# Shaping a minibinder for a GNAT family acetyltransferase

How can one small protein suit a surface that mixes greasy side chains, charged groups and exposed backbone? This site, on a GNAT family acetyltransferase from Stappiaceae, has all three. Covering its nonpolar parts can favor binding, but polar groups buried along the way lose their water and need new partners.

The target sequence: MPFTVNRANSIDCYEIAALLRRSIIELCTADHDGDPEKYEPWIANKTPDWVEKWIEGQGRVVAARDMQKVIGVAMASPDGEVLLNYVLPEARFTGVSKAMMRALEDYVRDNGRSEIRLKSTVTAARFYRSLGYVESDDKLTGMDVDGLWLKKALN

The starting binder, 64 residues long: MSYEEQRRRTLEKFEKRFEEAERRGFSEEQLAALRRVYYLFTEYGDLPFIDEEGNFYATFFAHP

Predicted starting complex, target first:
């Protein structure tokens, strides 16, 4: 499947919000068990308004596209934390997430950081390890038990 | 309950937790974790999960 990765455009905020909500609900069942009480807080801010704010904000939002269709979205904060990395269910295992991660790593490096970090879902840890991420010693979150913090040095 | 009402209630819980942190002298690691979850709440609109012990958990995750 051919695709491109570029900075997200705020004109796409509805399509991006829908992608995020669908991907979290459908692909992250190992983390929320399909239980609305677990996933509703997770998707509560996946709205067009917040997506627009993120795209216009200080960090970086990228979108992967097959033709005109958004098939993936990823985001990093300016201090080097990956906050989102999601693809449509039908775009899994296509290299899309890897390409988006490369774009975010380039952004974070260009922003003067020597390290990029993320909180991985249970199911995604193998993917990030395959990209050279390692477990972090840092206690950076309120997540005591359920989250796995990973990091990668940048040139 | 609406997203905006949830945000107001969550802000009140953060305010109480920061007051408790000052009173009890939270460790650097505890403060860093609380500040990160608060940053995601304020700047990225996160609604953290709050357990029965009052611990805050951000809900942003990277998942391909």
């Amino acid at each position: 499947m051919p695709f491109t990765v570029n900075r997200a455009n705020s004109i796409d905020c509805y399509e991006i919000a829908a992608l995020l909500r669908r991907s979290i609900i459908e692909l992250c069942t190992a983390d929320h068990d399909g239980d609305p009480e677990k996933y509703e807080p997770w998707i509560a801010n996946k709205t067009p308004d917040w997506v627009e704010k993120w795209i216009e904000g200080q960090g970086r939002v990228v979108a992967a596209r097959d033709m005109q269709k958004v098939i993936g979205v990823a985001m990093a904060s300016p201090d080097g934390e990956v906050l989102l990395n999601y693809v449509l269910p039908e775009a899994r295992f296509t290299g899309v997430s890897k390409a988006m991660m490369r774009a975010l790593e380039d952004y974070v490096r260009d922003n003067g950081r020597s390290e990029i970090r993320l909180k991985s879902t249970v199911t995604a840890a193998r993917f990030y390890r395959s990209l050279g991420y390692v477990e972090s010693d840092d206690k950076l979150t309120g997540m005591d038990v359920d989250g796995l913090w990973l990091k990668k040095a940048l040139n | 309950m609406s997203y905006e009402e949830q945000r107001r209630r969550t802000l009140e819980k953060f305010e109480k937790r920061f007051e408790e942190a000052e009173r009890r002298g939270f460790s650097e690691e505890q403060l860093a974790a609380l500040r990160r979850v608060y940053y995601l709440f304020t700047e990225y609109g996160d609604l953290p999960f709050i357990d029965e012990e009052g611990n805050f958990y951000a809900t942003f995750f990277a998942h391909p």

All structures and outcomes here are computed, and none has been tested by experiment. Each variant makes one or two swaps in the binder and is compared with the parent sequence, meaning the best design up to that point.

## Y3D and Y57L

What happens when two tyrosines give way to aspartate and leucine? The variant comes out behind in the prediction. In the binder's first helix, Y3 lies against target A44, N45 and W50 and hydrogen-bonds to W50, whereas D3 holds no lasting contact. On the second strand, Y57 rests on target D144, while L57 only grazes M143. Either loss could be responsible, and the starting design stays.

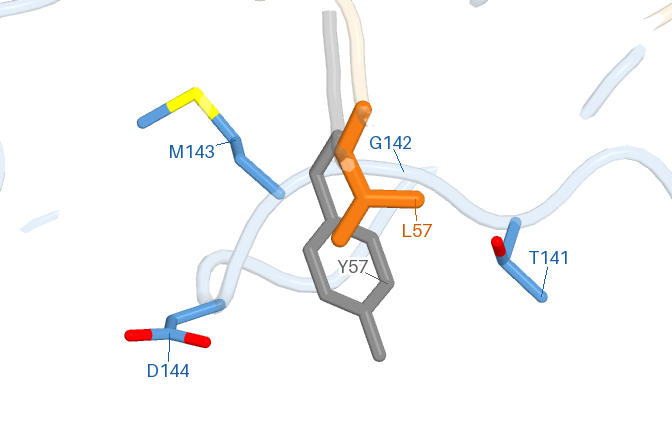
Y57L near target M143 and D144, with the old side chain gray, the new one orange and target residues blue. Each close-up shows one of several predicted models, with close polar atoms joined by dashes; the discussion ignores those that don't recur across predictions.

## E43V

How does valine fare in place of a glutamate in the second helix? It comes out ahead in the prediction, so E43V joins the parent sequence. Both residues merely brush target W50, though elsewhere binder Q30 gains contact with target M143. Removing a charge beside an aromatic surface may help, but the contacts offer no clear explanation.

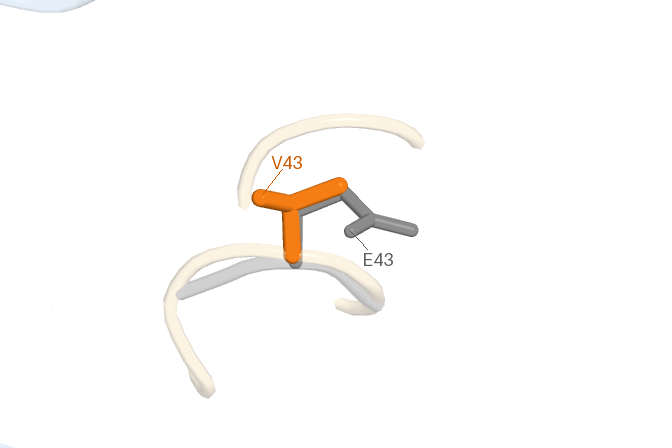
E43V, with no target residue near enough to draw.

## F56N and Y57I

What if both aromatic residues on the second strand are replaced? The prediction puts this variant far behind. F56 only skims target D144, while N56 forms a backbone hydrogen bond with M143. I57 touches target D146 instead of D144, and binder A58 loses its backbone bond to target K119. The strand may sit differently without its rings, although neither swap can be singled out.

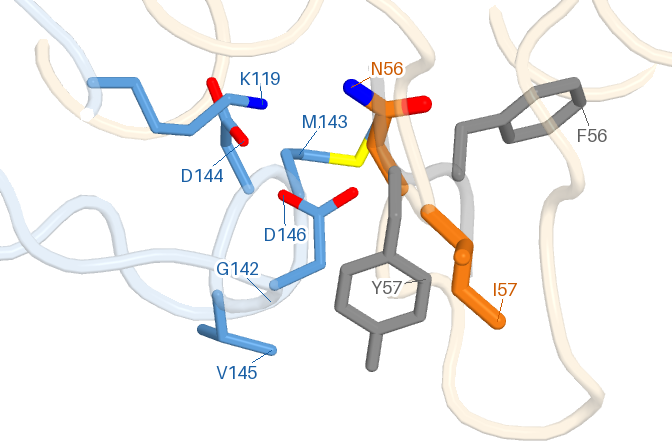
F56N and Y57I beside target K119 and the stretch from G142 to D146.

## Y44L and N55I

What comes of a leucine in the second helix and an isoleucine on the second strand? They come out about level in the prediction, and the parent sequence stands. L44 keeps the tyrosine's backbone bonds to target N45 and W54 and still leans on W54, but no longer reaches M75 or L83. I55 settles against target G142 and M143, and binder F56 gains a backbone bond with target D144. Gains along the strand may offset losses at the helix.

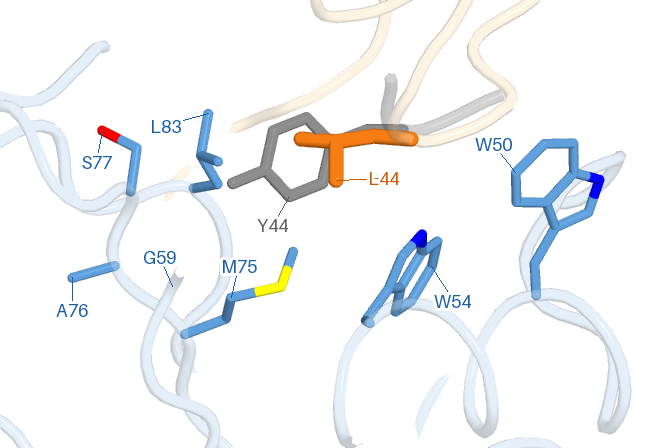
Y44L among target W50, W54, M75 and L83.

## A33L and F61L

How do leucines do at positions 33 and 61? Together they land far behind in the prediction. In the second helix, L33 meets target L140, where alanine meets M143. In the binder's tail, L61 keeps the phenylalanine's contacts with target W42, K119 and T121, loses D146 and gains a backbone bond to Y86. Extra bulk at 33 might displace the neighboring target loop, but these modest changes do not account for so large a drop.

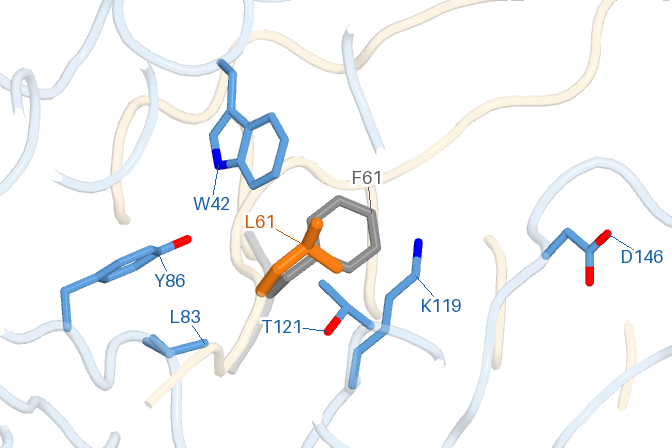
F61L with target W42, Y86, K119, T121 and D146.

## E4R

Does reversing a charge in the first helix matter? The prediction is essentially unchanged, and the swap is not kept. Neither E4 nor R4 makes a stable contact with the target, which probably leaves the charge little to act on.

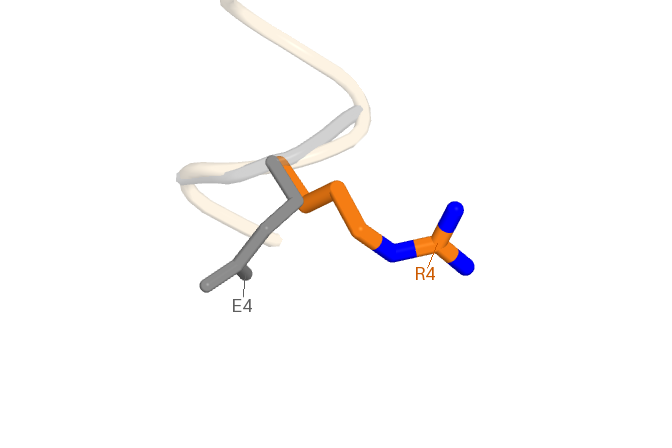
E4R, with no target residue within drawing range.

## F56D

What does aspartate do at position 56? This single swap comes out far behind in the prediction. The phenylalanine's faint contact with target D144 disappears, and binder R17 replaces Q30 against target M143. An acid may be unwelcome near D144. Since the variant with neutral asparagine here also fares badly, the ring itself may matter, perhaps by supporting the binder's fold.

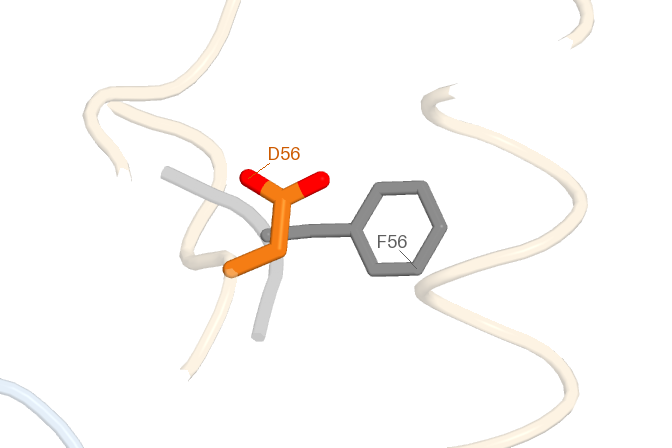
F56D, with no target residue close enough to show.

## F61E and P64W

What follows from putting glutamate and tryptophan in the tail? The pair comes out ahead in the prediction, and both enter the parent sequence. P64 sits against target A124, F127 and Y128. The larger W64 gives up Y128 but adds R92, F93 and a backbone bond with N85, while binder H63 gains backbone bonds to target N85 and Y128.

E61 still lies along target W42, K119 and T121 and gains a backbone bond to Y86, but it loses D146 and brings a negative charge near D31. The tryptophan's broad ring plausibly outweighs that repulsion, though neither swap is tested alone.

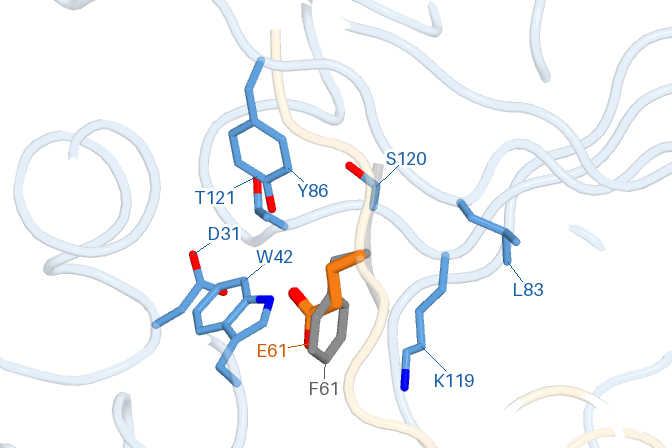
F61E with target D31, W42, Y86, K119 and T121.

## F26R and Y44F

What if a loop phenylalanine becomes arginine while Y44 loses its hydroxyl? In the prediction, the variant falls far behind. R26 gives up the phenylalanine's contact with target M143. F44 preserves the tyrosine's contacts and adds target L84, but binder Y3 loses target W50 and binder R17 loses its salt bridge to target D144. Uncovering the methionine is a plausible cost, though the missing hydroxyl cannot be excluded.

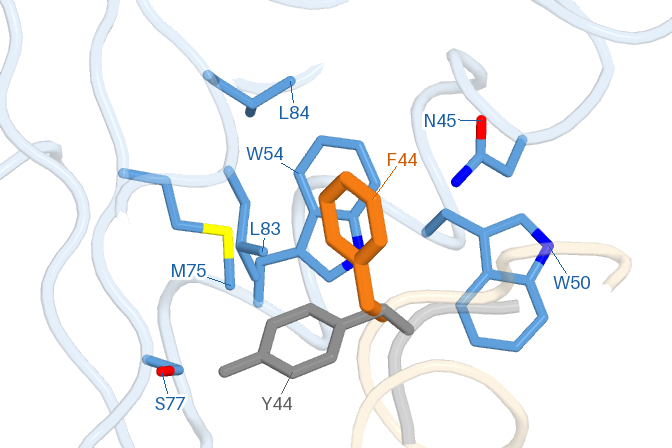
Y44F among target W54, M75, L83 and L84.

## G45I

What happens when isoleucine replaces the glycine just after the second helix? The variant ends up far behind in the prediction, with no reliable placement on the target. G45 only lightly touches target N45 and W50. A branched side chain may not fit there, or the loop may need a backbone bend that glycine makes most easily.

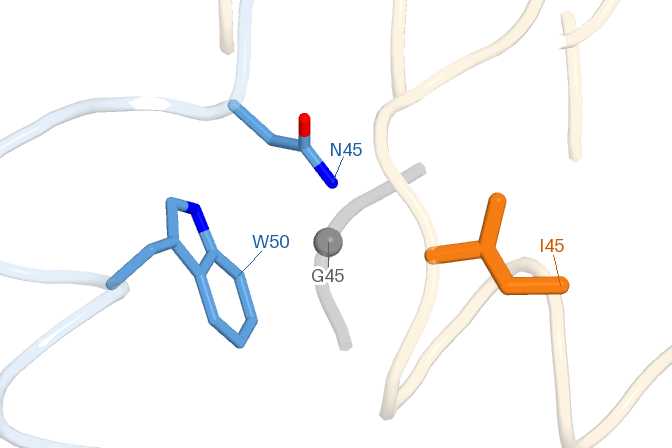
G45I near target N45 and W50, with the variant laid onto the parent sequence's pose.

## Y3E and R36K

How do glutamate at 3 and lysine at 36 compare? They come out far behind in the prediction. E3 still hydrogen-bonds to target W50 but lacks the ring that covers A44 and W50. In the second helix, K36 keeps the salt bridge to target E81 and adds one to D79, yet loses the arginine's contact with W149. Binder R17, A33 and F56 also lose their interactions with target D144. The added charge pairing apparently cannot make up for these losses.

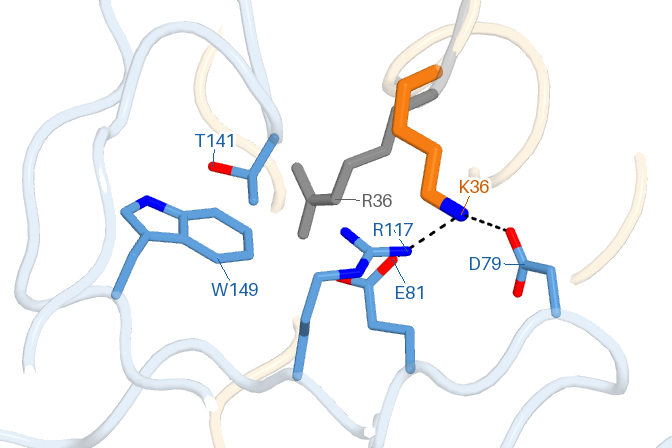
R36K with target D79, E81, R117 and W149.

## V43L and Y44N

What results from leucine and asparagine at the end of the second helix? The prediction leaves them far behind and cannot dock the variant with confidence. V43 is only marginally in contact with target W50 and W54, whereas Y44 nestles against W54, M75 and L83. A small polar asparagine seems ill suited to that greasy patch, although V43L may contribute.

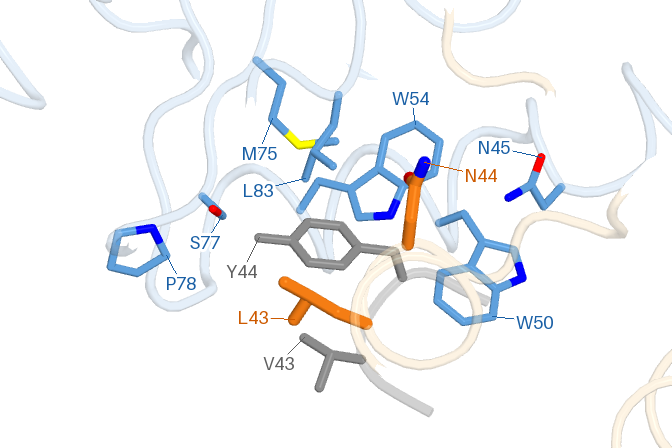
V43L and Y44N near target W50, W54, M75 and L83.

## A33P

How does proline behave within the second helix? It comes out behind in the prediction. A33 now rests against target D144, while P33 touches G142, M143 and V145 instead. Proline lacks the backbone hydrogen that a helix uses for bonding, so distortion may cost more than the new contacts provide.

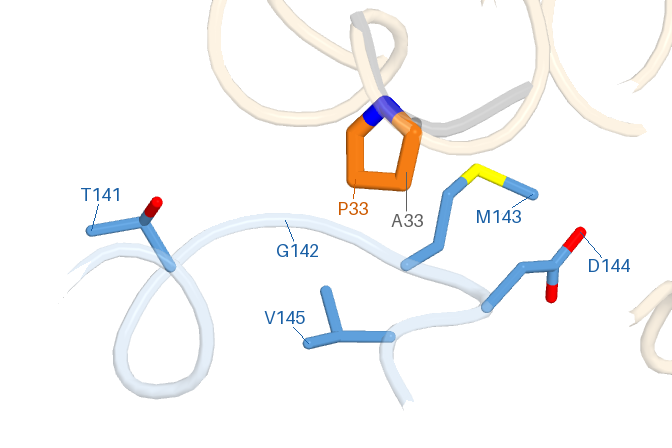
A33P beside target G142, M143, D144 and V145.

## G45Y and E61Y

What do tyrosines bring to positions 45 and 61? This variant trails far behind in the prediction, and its position on the target is uncertain. In the parent sequence, G45 sits at the edge of target N45 and W50, and E61 lies along W42, K119 and T121. Because the starting design accommodates a ring at 61 and G45I alone is damaging, G45Y is the likelier cause.

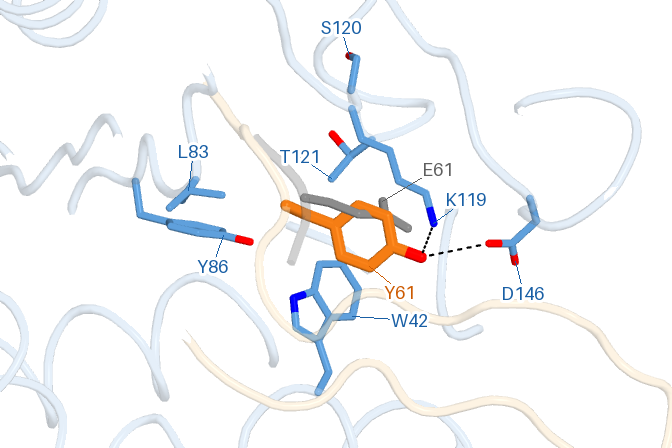
E61Y with target W42, Y86, K119 and T121.

## Y39V and Y44K

What if two tyrosines in the second helix become valine and lysine? The variant comes out far behind in the prediction, without a dependable bound arrangement. Y39 just skirts target S77 and P78, while Y44 covers W54, M75 and L83. Placing a charge on that nonpolar patch is probably costly, though Y39V is not assessed separately.

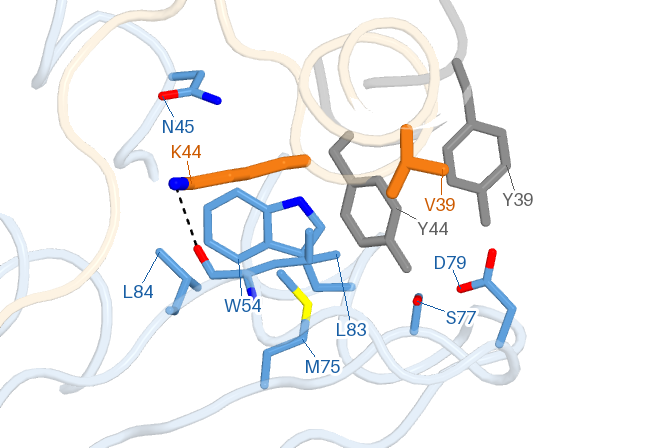
Y39V and Y44K near target W54, M75, S77 and L83.

## G45W

How does tryptophan fare at position 45? It falls far behind in the prediction, and no trustworthy complex emerges. Its ring might seem a natural partner for target W50, which the glycine hardly contacts. Yet all three larger residues tried here accompany the same result, suggesting that this loop needs glycine's small size or flexibility.

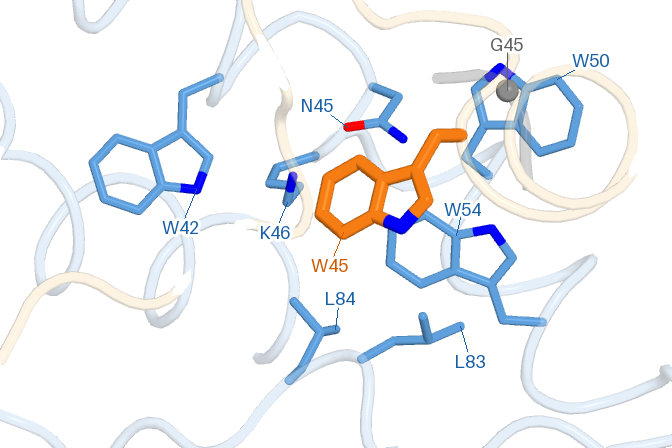
G45W near target N45, W50 and W54, with the variant overlaid on the parent sequence's pose.

## Y57F and E61K

What happens when Y57 sheds its hydroxyl and position 61 reverses charge? The variant comes out ahead in the prediction, and both swaps are kept. F57 retains the tyrosine's contacts with target D144, V145 and D146. K61 preserves those with target W42, K119 and T121 and the backbone bond to Y86, while turning the repulsion from D31 into a salt bridge. That pairing is the likeliest reason, although Y57F may share the credit.

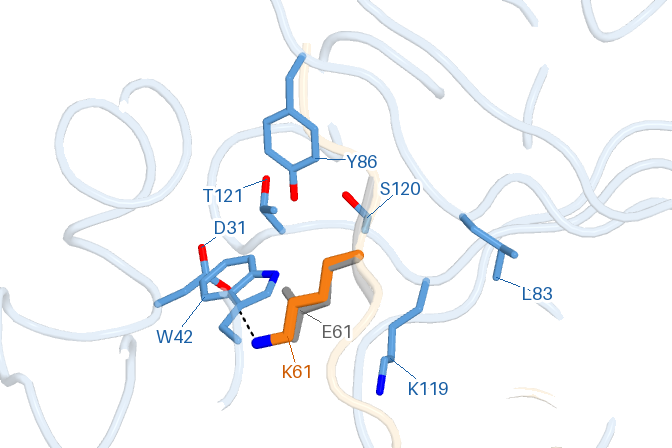
E61K with target D31, W42, Y86, K119 and T121.

## What does this target want from a binder?

The best design carries E43V, Y57F, F61K and P64W. It comes out far ahead of the start in the prediction, with a confidently modelled interface.

Its sequence: MSYEEQRRRTLEKFEKRFEEAERRGFSEEQLAALRRVYYLFTVYGDLPFIDEEGNFFATFKAHW

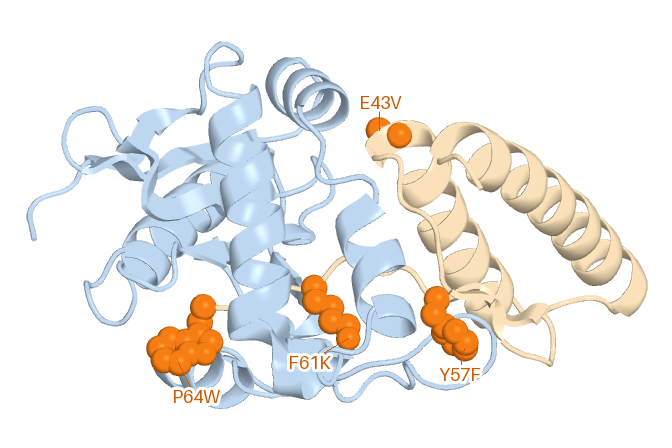
The final complex, with the target pale blue, the binder pale orange and side chains that differ from the start as orange spheres.

The predictions favor a tail, binder residues 58 to 64, that hydrogen-bonds through its backbone to target W42, N85, Y86, K119 and T121. Within it, F60 covers target W54, M75, L83 and L84, and H63 lies against L27 and C28, though neither is varied here. The preferred designs have lysine at 61, pairing with target D31, and a large aromatic at 64, against F93 and F127.

Elsewhere, the predictions favor binder Y3 against target W50, a sizeable nonpolar side chain at 44 against W54, and valine over glutamate at 43. Binder F26, A33, F56 and F57 line the target loop around M143 and D144, while R36 reaches target E81 and W149. Many of these preferences rest on paired swaps and remain tentative.

The predictions argue most directly against a bulky residue at 45, aspartate at 56 and proline at 33. Less directly, they disfavor acids at 3 and asparagine or lysine at 44.